Interviewer: The target is a bacterial DNA-binding protein of the MmcQ/YjbR family, and the site is mostly helical, with some loop residues. The binder is a nanobody, numbered sequentially along its chain.

Target: MPDQDAHLERLRAICLALPGATEGGGVGNPSFRVRDKIFAMRHDRHAEQWSVWCKAPAGAQRTLVDADPVRYFVPPYVGVHGWIGISLEVDPDWDFAAELIEQSYRMTAPRTLIARMEDGNDR

Starting binder: EVQLVESGGGLVQPGGSLRLSCAASGFTFSNYYMHWVRQAPGKGLEWIGRINYRGSTRYAPSLKSLVTISRDNSKNTLYLQMNSLRAEDTATYYCVRSLFVIILKGHDHWGQGTTVTVSS

Modelled complex:
């Protein structure tokens, strides 16, 4: 069984390093926001199966799920809007997951914050 | 107008090395993922690797030890260094721009390609 506390801490490290990112949400379902908009969340998919949900551009959800349905799935509620679910029931490719999460952030954050990242002023 | 122009292809002997370039114009180069993709004669497209905004790279597992992707954002240029070339590396090599970590149909732009032939 993967260590879900370690997975959550890794997710926090990724999300909270992004400019202006904050953590919110309820116990067990933390969400990560920029300017009050969610760009990623850890979610209990069902029957204690854990996952990360984040935004993805048009076509990416289908492409990812077709390529690796063990790791990627259509999440409930937000999946109709193109979000991607990343399973935490297997050890994730955290470097790839971090890129997906950053892309979700870039789809969510205001342009001024994104510009700060690209100029290397991203502390 | 978005333009991607590959260069540096040609004839090379087995075991040799080659550096391909992709000159980019018509967009803000530093905002995009850039990919290299190749197509051997009569075969399908093969993804080689990509490089993100900050220079972080990923490669196809079979090519990881043989290729290096780099970018020079000040020159709007993408590079592919290939080493220990073999006959199966004979292909047309394409530079591809994308907004996303994977190439998505309808959101990509492709250069015309440069041909590499590996032959004794």
């Amino acid at each position: 069984m993967p260590d879900q506390d370690a997975h959550l801490e890794r997710l926090r490290a990724i999300c909270l390093a992004l400019p202006g990112a904050t953590e919110g949400g309820g116990v067990g379902n933390p969400s990560f926001r920029v300017r009050d908009k969610i760009f990623a969340m850890r979610h209990d998919r069902h029957a204690e199966q854990w996952s990360v949900w984040c935004k993805a551009p048009a076509g990416a959800q289908r492409t990812l799920v077709d390529a690796d349905p063990v790791r990627y799935f259509v999440p409930p509620y937000v999946g109709v809007h193109g979000w991607i679910g990343i399973s935490l029931e297997v050890d994730p490719d955290w470097d790839f997951a971090a890129e997906l999460i950053e892309q979700s952030y870039r789809m969510t954050a205001p342009r001024t914050l994104i510009a700060r990242m690209e100029d290397g002023n991203d502390r | 107008e978005v333009q991607l122009v590959e260069s540096g292809g040609g004839l090379v002997q087995p075991g040799g090395s080659l550096r391909l370039s992709c000159a980019a114009s018509g967009f803000t180069f530093s905002n995009y993922y850039m990919h290299w993709v190749r197509q051997a004669p009569g075969k399908g497209l093969e993804w080689i690797g990509r490089i993100n905004y900050r220079g972080s790279t990923r490669y196809a597992p079979s090519l990881k030890s043989l290729v290096t992707i780099s970018r020079d954002n000040s020159k709007n240029t993408l590079y592919l260094q290939m080493n220990s070339l073999r006959a199966e590396d004979t292909a047309t090599y394409y530079c591809v721009r994308s907004l996303f970590v994977i190439i998505l149909k309808g959101h990509d732009h492709w250069g015309q390609g440069t041909t590499v032939t590996v032959s004794s």

Designer: Every structure and outcome we discuss is computed, not measured. Each candidate is compared with the best design so far, the reference.

Interviewer: Does mutating Val101 to Ile, in the binder's CDR3 loop, improve the fit?

Designer: No, predicted binding worsens. Ile adds a carbon, but neither version is placed reliably on the target, so contacts cannot explain why.

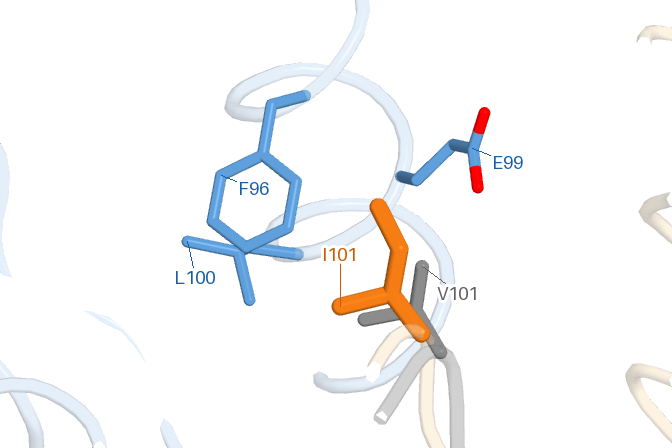
Val101 to Ile, with the old side chain gray, the new one orange, and target Phe96, Glu99 and Leu100 blue. Throughout, dashed lines are the polar contacts of just the one model drawn; only those that persist from model to model count as bonds in the text.

Interviewer: Does Phe100 to Gln, next door, make binding tighter or looser?

Designer: Looser, in the prediction. An aromatic ring becomes a polar amide, though the binding geometry remains uncertain.

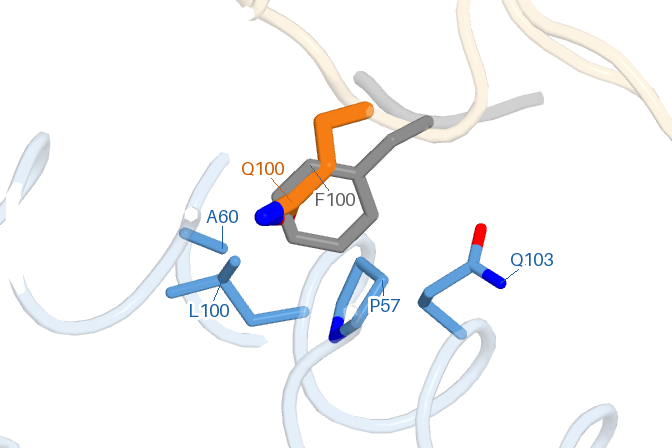
Phe100 to Gln, with target Pro57, Ala60, Leu100 and Gln103.

Interviewer: Does Arg54 to Ser, in CDR2, outperform the reference?

Designer: No, it is predicted to underperform. A positive charge goes, but there are no dependable contacts to interpret. The starting design stays.

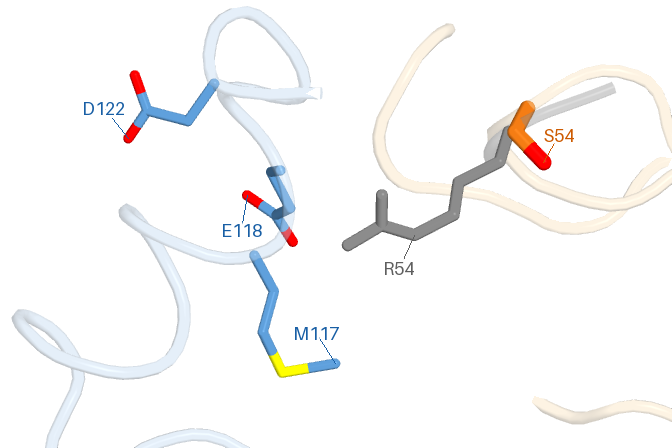
Arg54 to Ser, with target Met117, Glu118 and Asp122.

Interviewer: How does His107 to Gln, in CDR3, affect recognition?

Designer: Predicted recognition improves. The binder now settles into a defined position, with Gln107 hydrogen-bonding to the backbone of target Ala58. Its flexible amide may anchor CDR3 against that loop. This candidate becomes the reference.

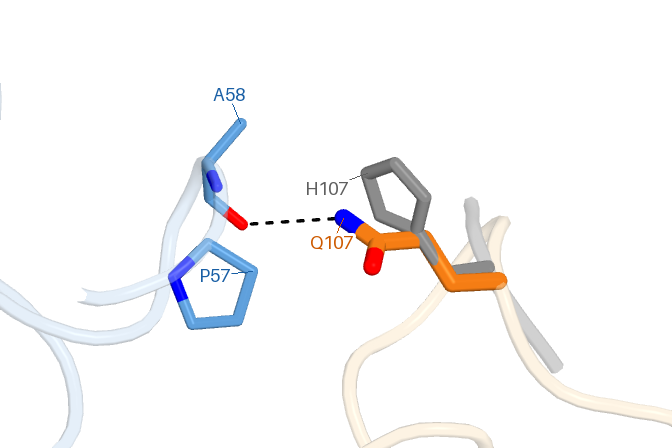
His107 to Gln, with target Pro57 and Ala58.

Interviewer: Would binding be better or worse after Tyr53 to Arg, in CDR2?

Designer: Far better, as modelled. Tyr lies against target Glu102 and Arg106 and hydrogen-bonds to Gln103. Arg keeps that bond and forms a salt bridge with Glu102, which probably outweighs resting against the similarly charged Arg106. Meanwhile, target Glu99 gains a hydrogen bond from binder Asn52 and loses its salt bridge with binder Arg50. The mutation is kept.

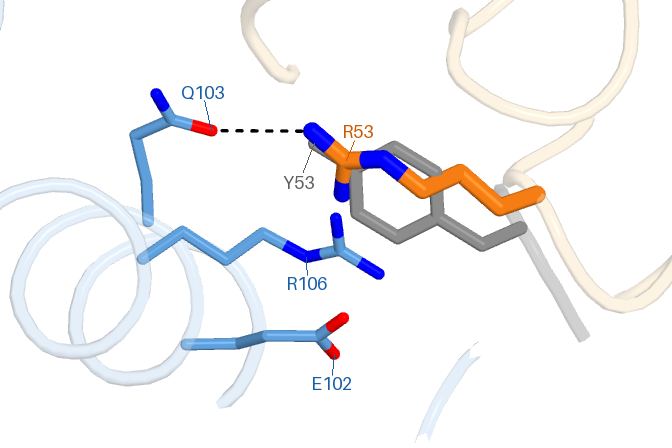
Tyr53 to Arg, with target Glu102, Gln103 and Arg106.

Interviewer: Does Leu104 to Arg, in CDR3, improve complementarity?

Designer: No, predicted binding worsens sharply. Leu nestles against target Pro57, Ala60 and Thr63, whereas the Arg candidate has no reliable placement. That largely nonpolar patch probably accommodates a long, charged side chain poorly.

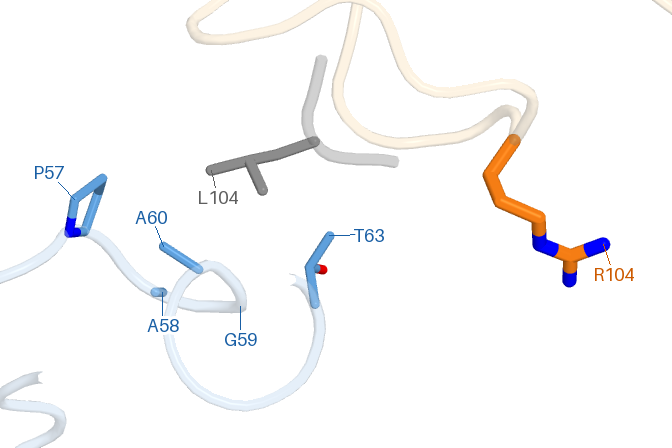
Leu104 to Arg, overlaid on the earlier pose, with target Pro57, Ala60 and Thr63.

Interviewer: Is binding tighter or looser with Phe100 to Ile?

Designer: Much looser, by prediction. Phe spans target Pro57, Ala60, Leu100 and Gln103, while Ile reaches only Pro57 and Gln103. Binder Val101 picks up target Leu100, but binder Leu104 loses Pro57. The broad ring seems to fill space that Ile cannot.

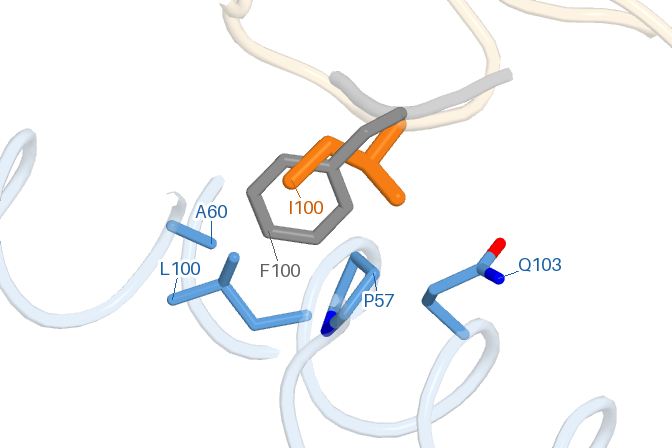
Phe100 to Ile, with target Pro57, Ala60, Leu100 and Gln103.

Interviewer: Does Ile102 to Leu, also in CDR3, outperform the reference?

Designer: No, they are expected to perform alike. Both touch target Leu64 and Phe96, though Leu loses Thr63. Preserving the hydrophobic contacts may be enough. The reference keeps Ile.

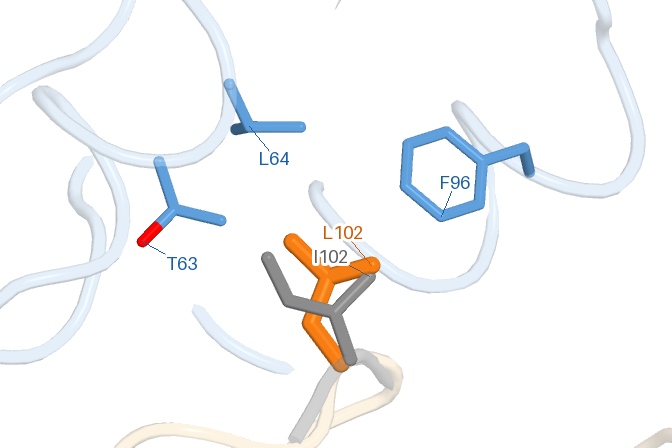
Ile102 to Leu, with target Thr63, Leu64 and Phe96.

Interviewer: What does Val101 to Leu do to recognition?

Designer: Predicted recognition suffers greatly. Val sits against target Phe96 and Glu99, and with Leu the binder's position becomes uncertain. Since Ile also fares worse here, room for a larger side chain may be limited.

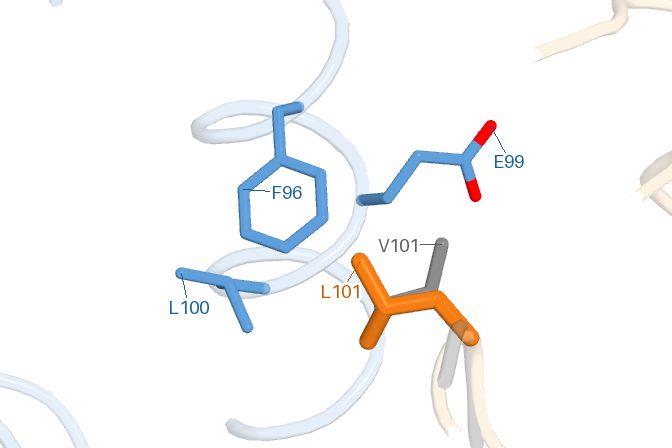
Val101 to Leu, with target Phe96, Glu99 and Leu100.

Interviewer: Better or worse after Gln107 to Leu?

Designer: Far worse, the prediction says. Leu's side chain cannot hydrogen-bond to the backbone of target Ala58, and the defined binding arrangement disappears. That supports the amide's role as an anchor.

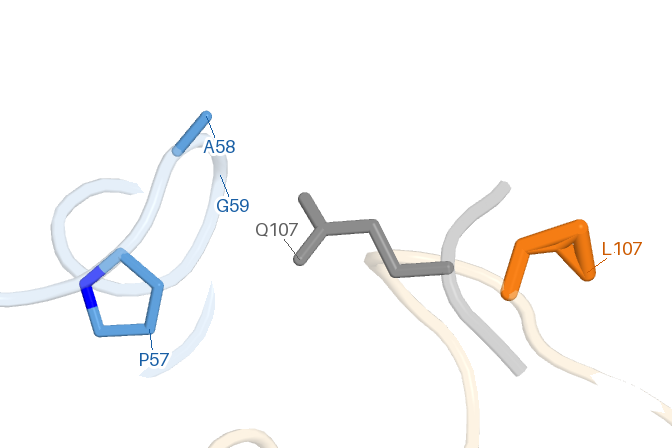
Gln107 to Leu, overlaid on the earlier pose, with target Pro57, Ala58 and Gly59.

Interviewer: Does Leu99 to Asp, in CDR3, improve the interface?

Designer: Yes, computed binding improves, and Asp99 joins the reference. A hydrophobic side chain becomes a small acidic one, but either only grazes target Gln103, so the contacts leave the gain unexplained.

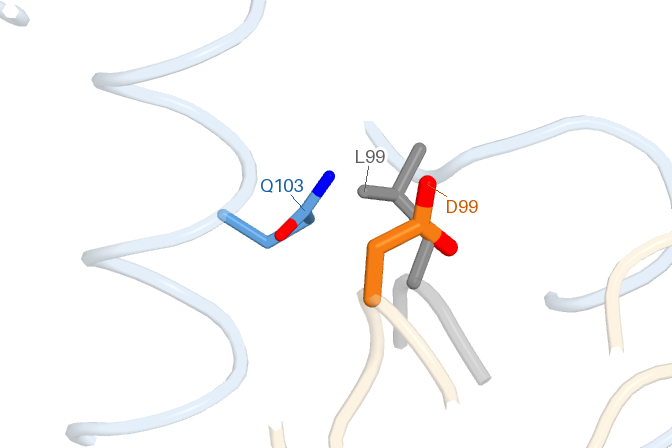
Leu99 to Asp, with target Gln103.

Interviewer: Does Arg53 to Glu tighten or loosen binding?

Designer: It is predicted to loosen it greatly. Arg pairs with target Glu102, while the Glu candidate finds no convincing placement. Repulsion between the two acids is a plausible cause, despite target Arg106 nearby.

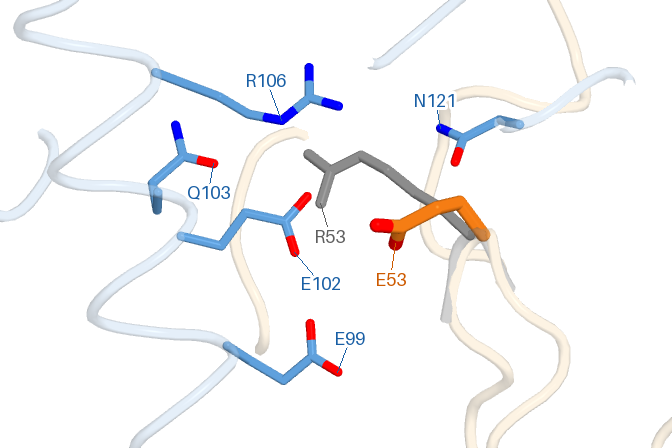
Arg53 to Glu, overlaid on the earlier pose, with target Glu99, Glu102 and Arg106.

Interviewer: Does Asn31 to Arg, in CDR1, beat the reference?

Designer: No, their predicted binding is similar. Both touch target Glu118, with a salt bridge replacing Asn's hydrogen bond. The cost of desolvating and ordering Arg may cancel any benefit. Asn stays.

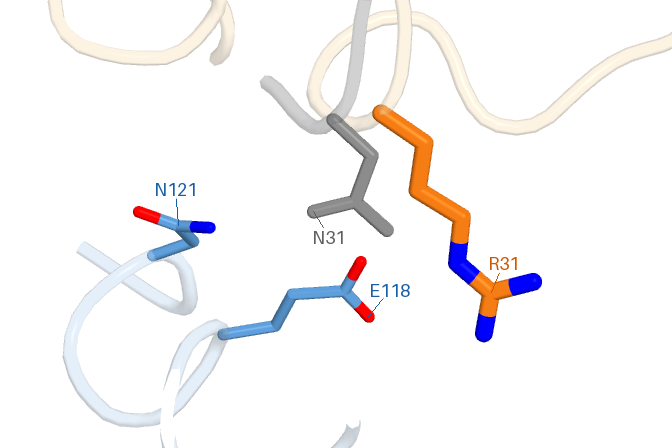
Asn31 to Arg, with target Glu118 and Asn121.

Interviewer: How does changing Arg53 back to Tyr affect recognition?

Designer: Modelled recognition suffers badly. The salt bridge to target Glu102 becomes a hydrogen bond, and contact with Arg106 goes. Binder Asn52 loses its bond to target Glu99, although binder Arg58 gains contact with target Phe96. Together with the Glu result, this suggests positive charge matters here.

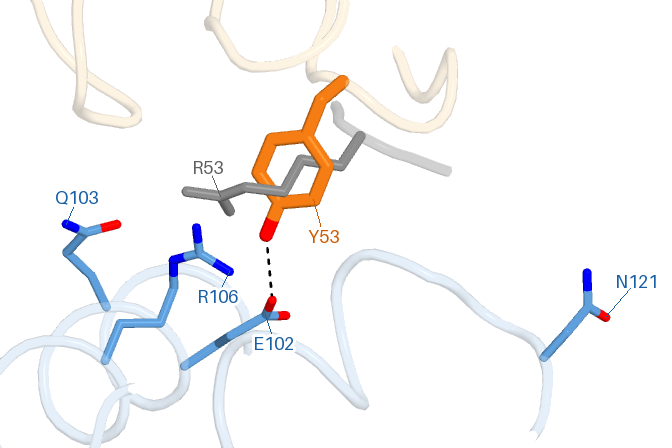
Arg53 to Tyr, with target Glu102, Gln103 and Arg106.

Interviewer: Would Arg50 to Asn, in CDR2, bind better or worse?

Designer: Better, in the prediction, so it is kept. Arg50 leans on target Phe96. The shorter Asn makes no lasting target contact, and binder Arg58 meets Phe96 instead. Shortening this side chain may make room for Arg58.

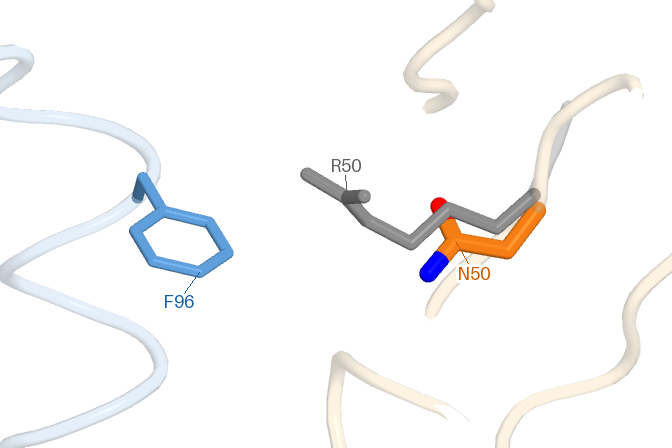
Arg50 to Asn, with target Phe96.

Interviewer: Which design is best overall?

Designer: The one combining His107 to Gln, Tyr53 to Arg, Leu99 to Asp and Arg50 to Asn. It is predicted to bind far better than the start, with a confidently modelled interface.

Final binder: EVQLVESGGGLVQPGGSLRLSCAASGFTFSNYYMHWVRQAPGKGLEWIGNINRRGSTRYAPSLKSLVTISRDNSKNTLYLQMNSLRAEDTATYYCVRSDFVIILKGQDHWGQGTTVTVSS

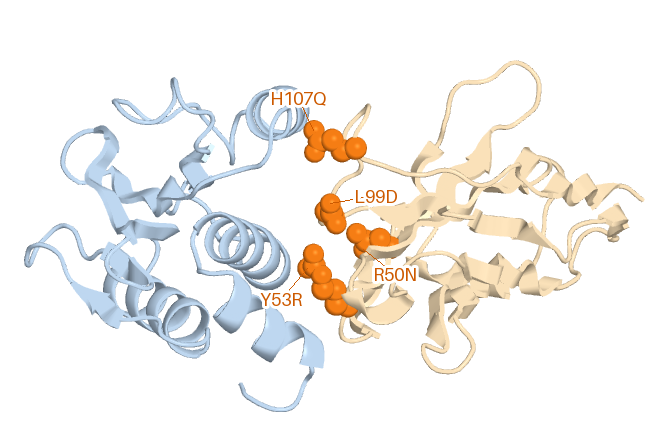
The final complex, with the target pale blue, the binder pale orange, and side chains that differ from the start as orange spheres.

Interviewer: What does this target want from a binder?

Designer: The predictions favor a hydrophobic CDR3 covering target Pro57, Ala60, Leu64, Phe96 and Leu100. On the binder, that means aromatic Phe100, compact Val101, Ile or Leu at 102, and nonpolar Leu104, with Gln107 bonding to the target's Ala58 backbone.

They also favor basic and polar partners for the target's acids. Binder Arg53 and Arg54 pair with Glu102, binder Arg58 pairs with Asp93, and binder Tyr33 and Asn52 hydrogen-bond to Glu99. Binder Asp99 and Asn50 are preferred despite little direct contact.

Extra arginine is not automatically useful, as binder position 31 shows. The predictions argue against enlarging Val101, removing the ring at 100, putting Arg at 104, or giving up the amide at 107 or the positive charge at 53.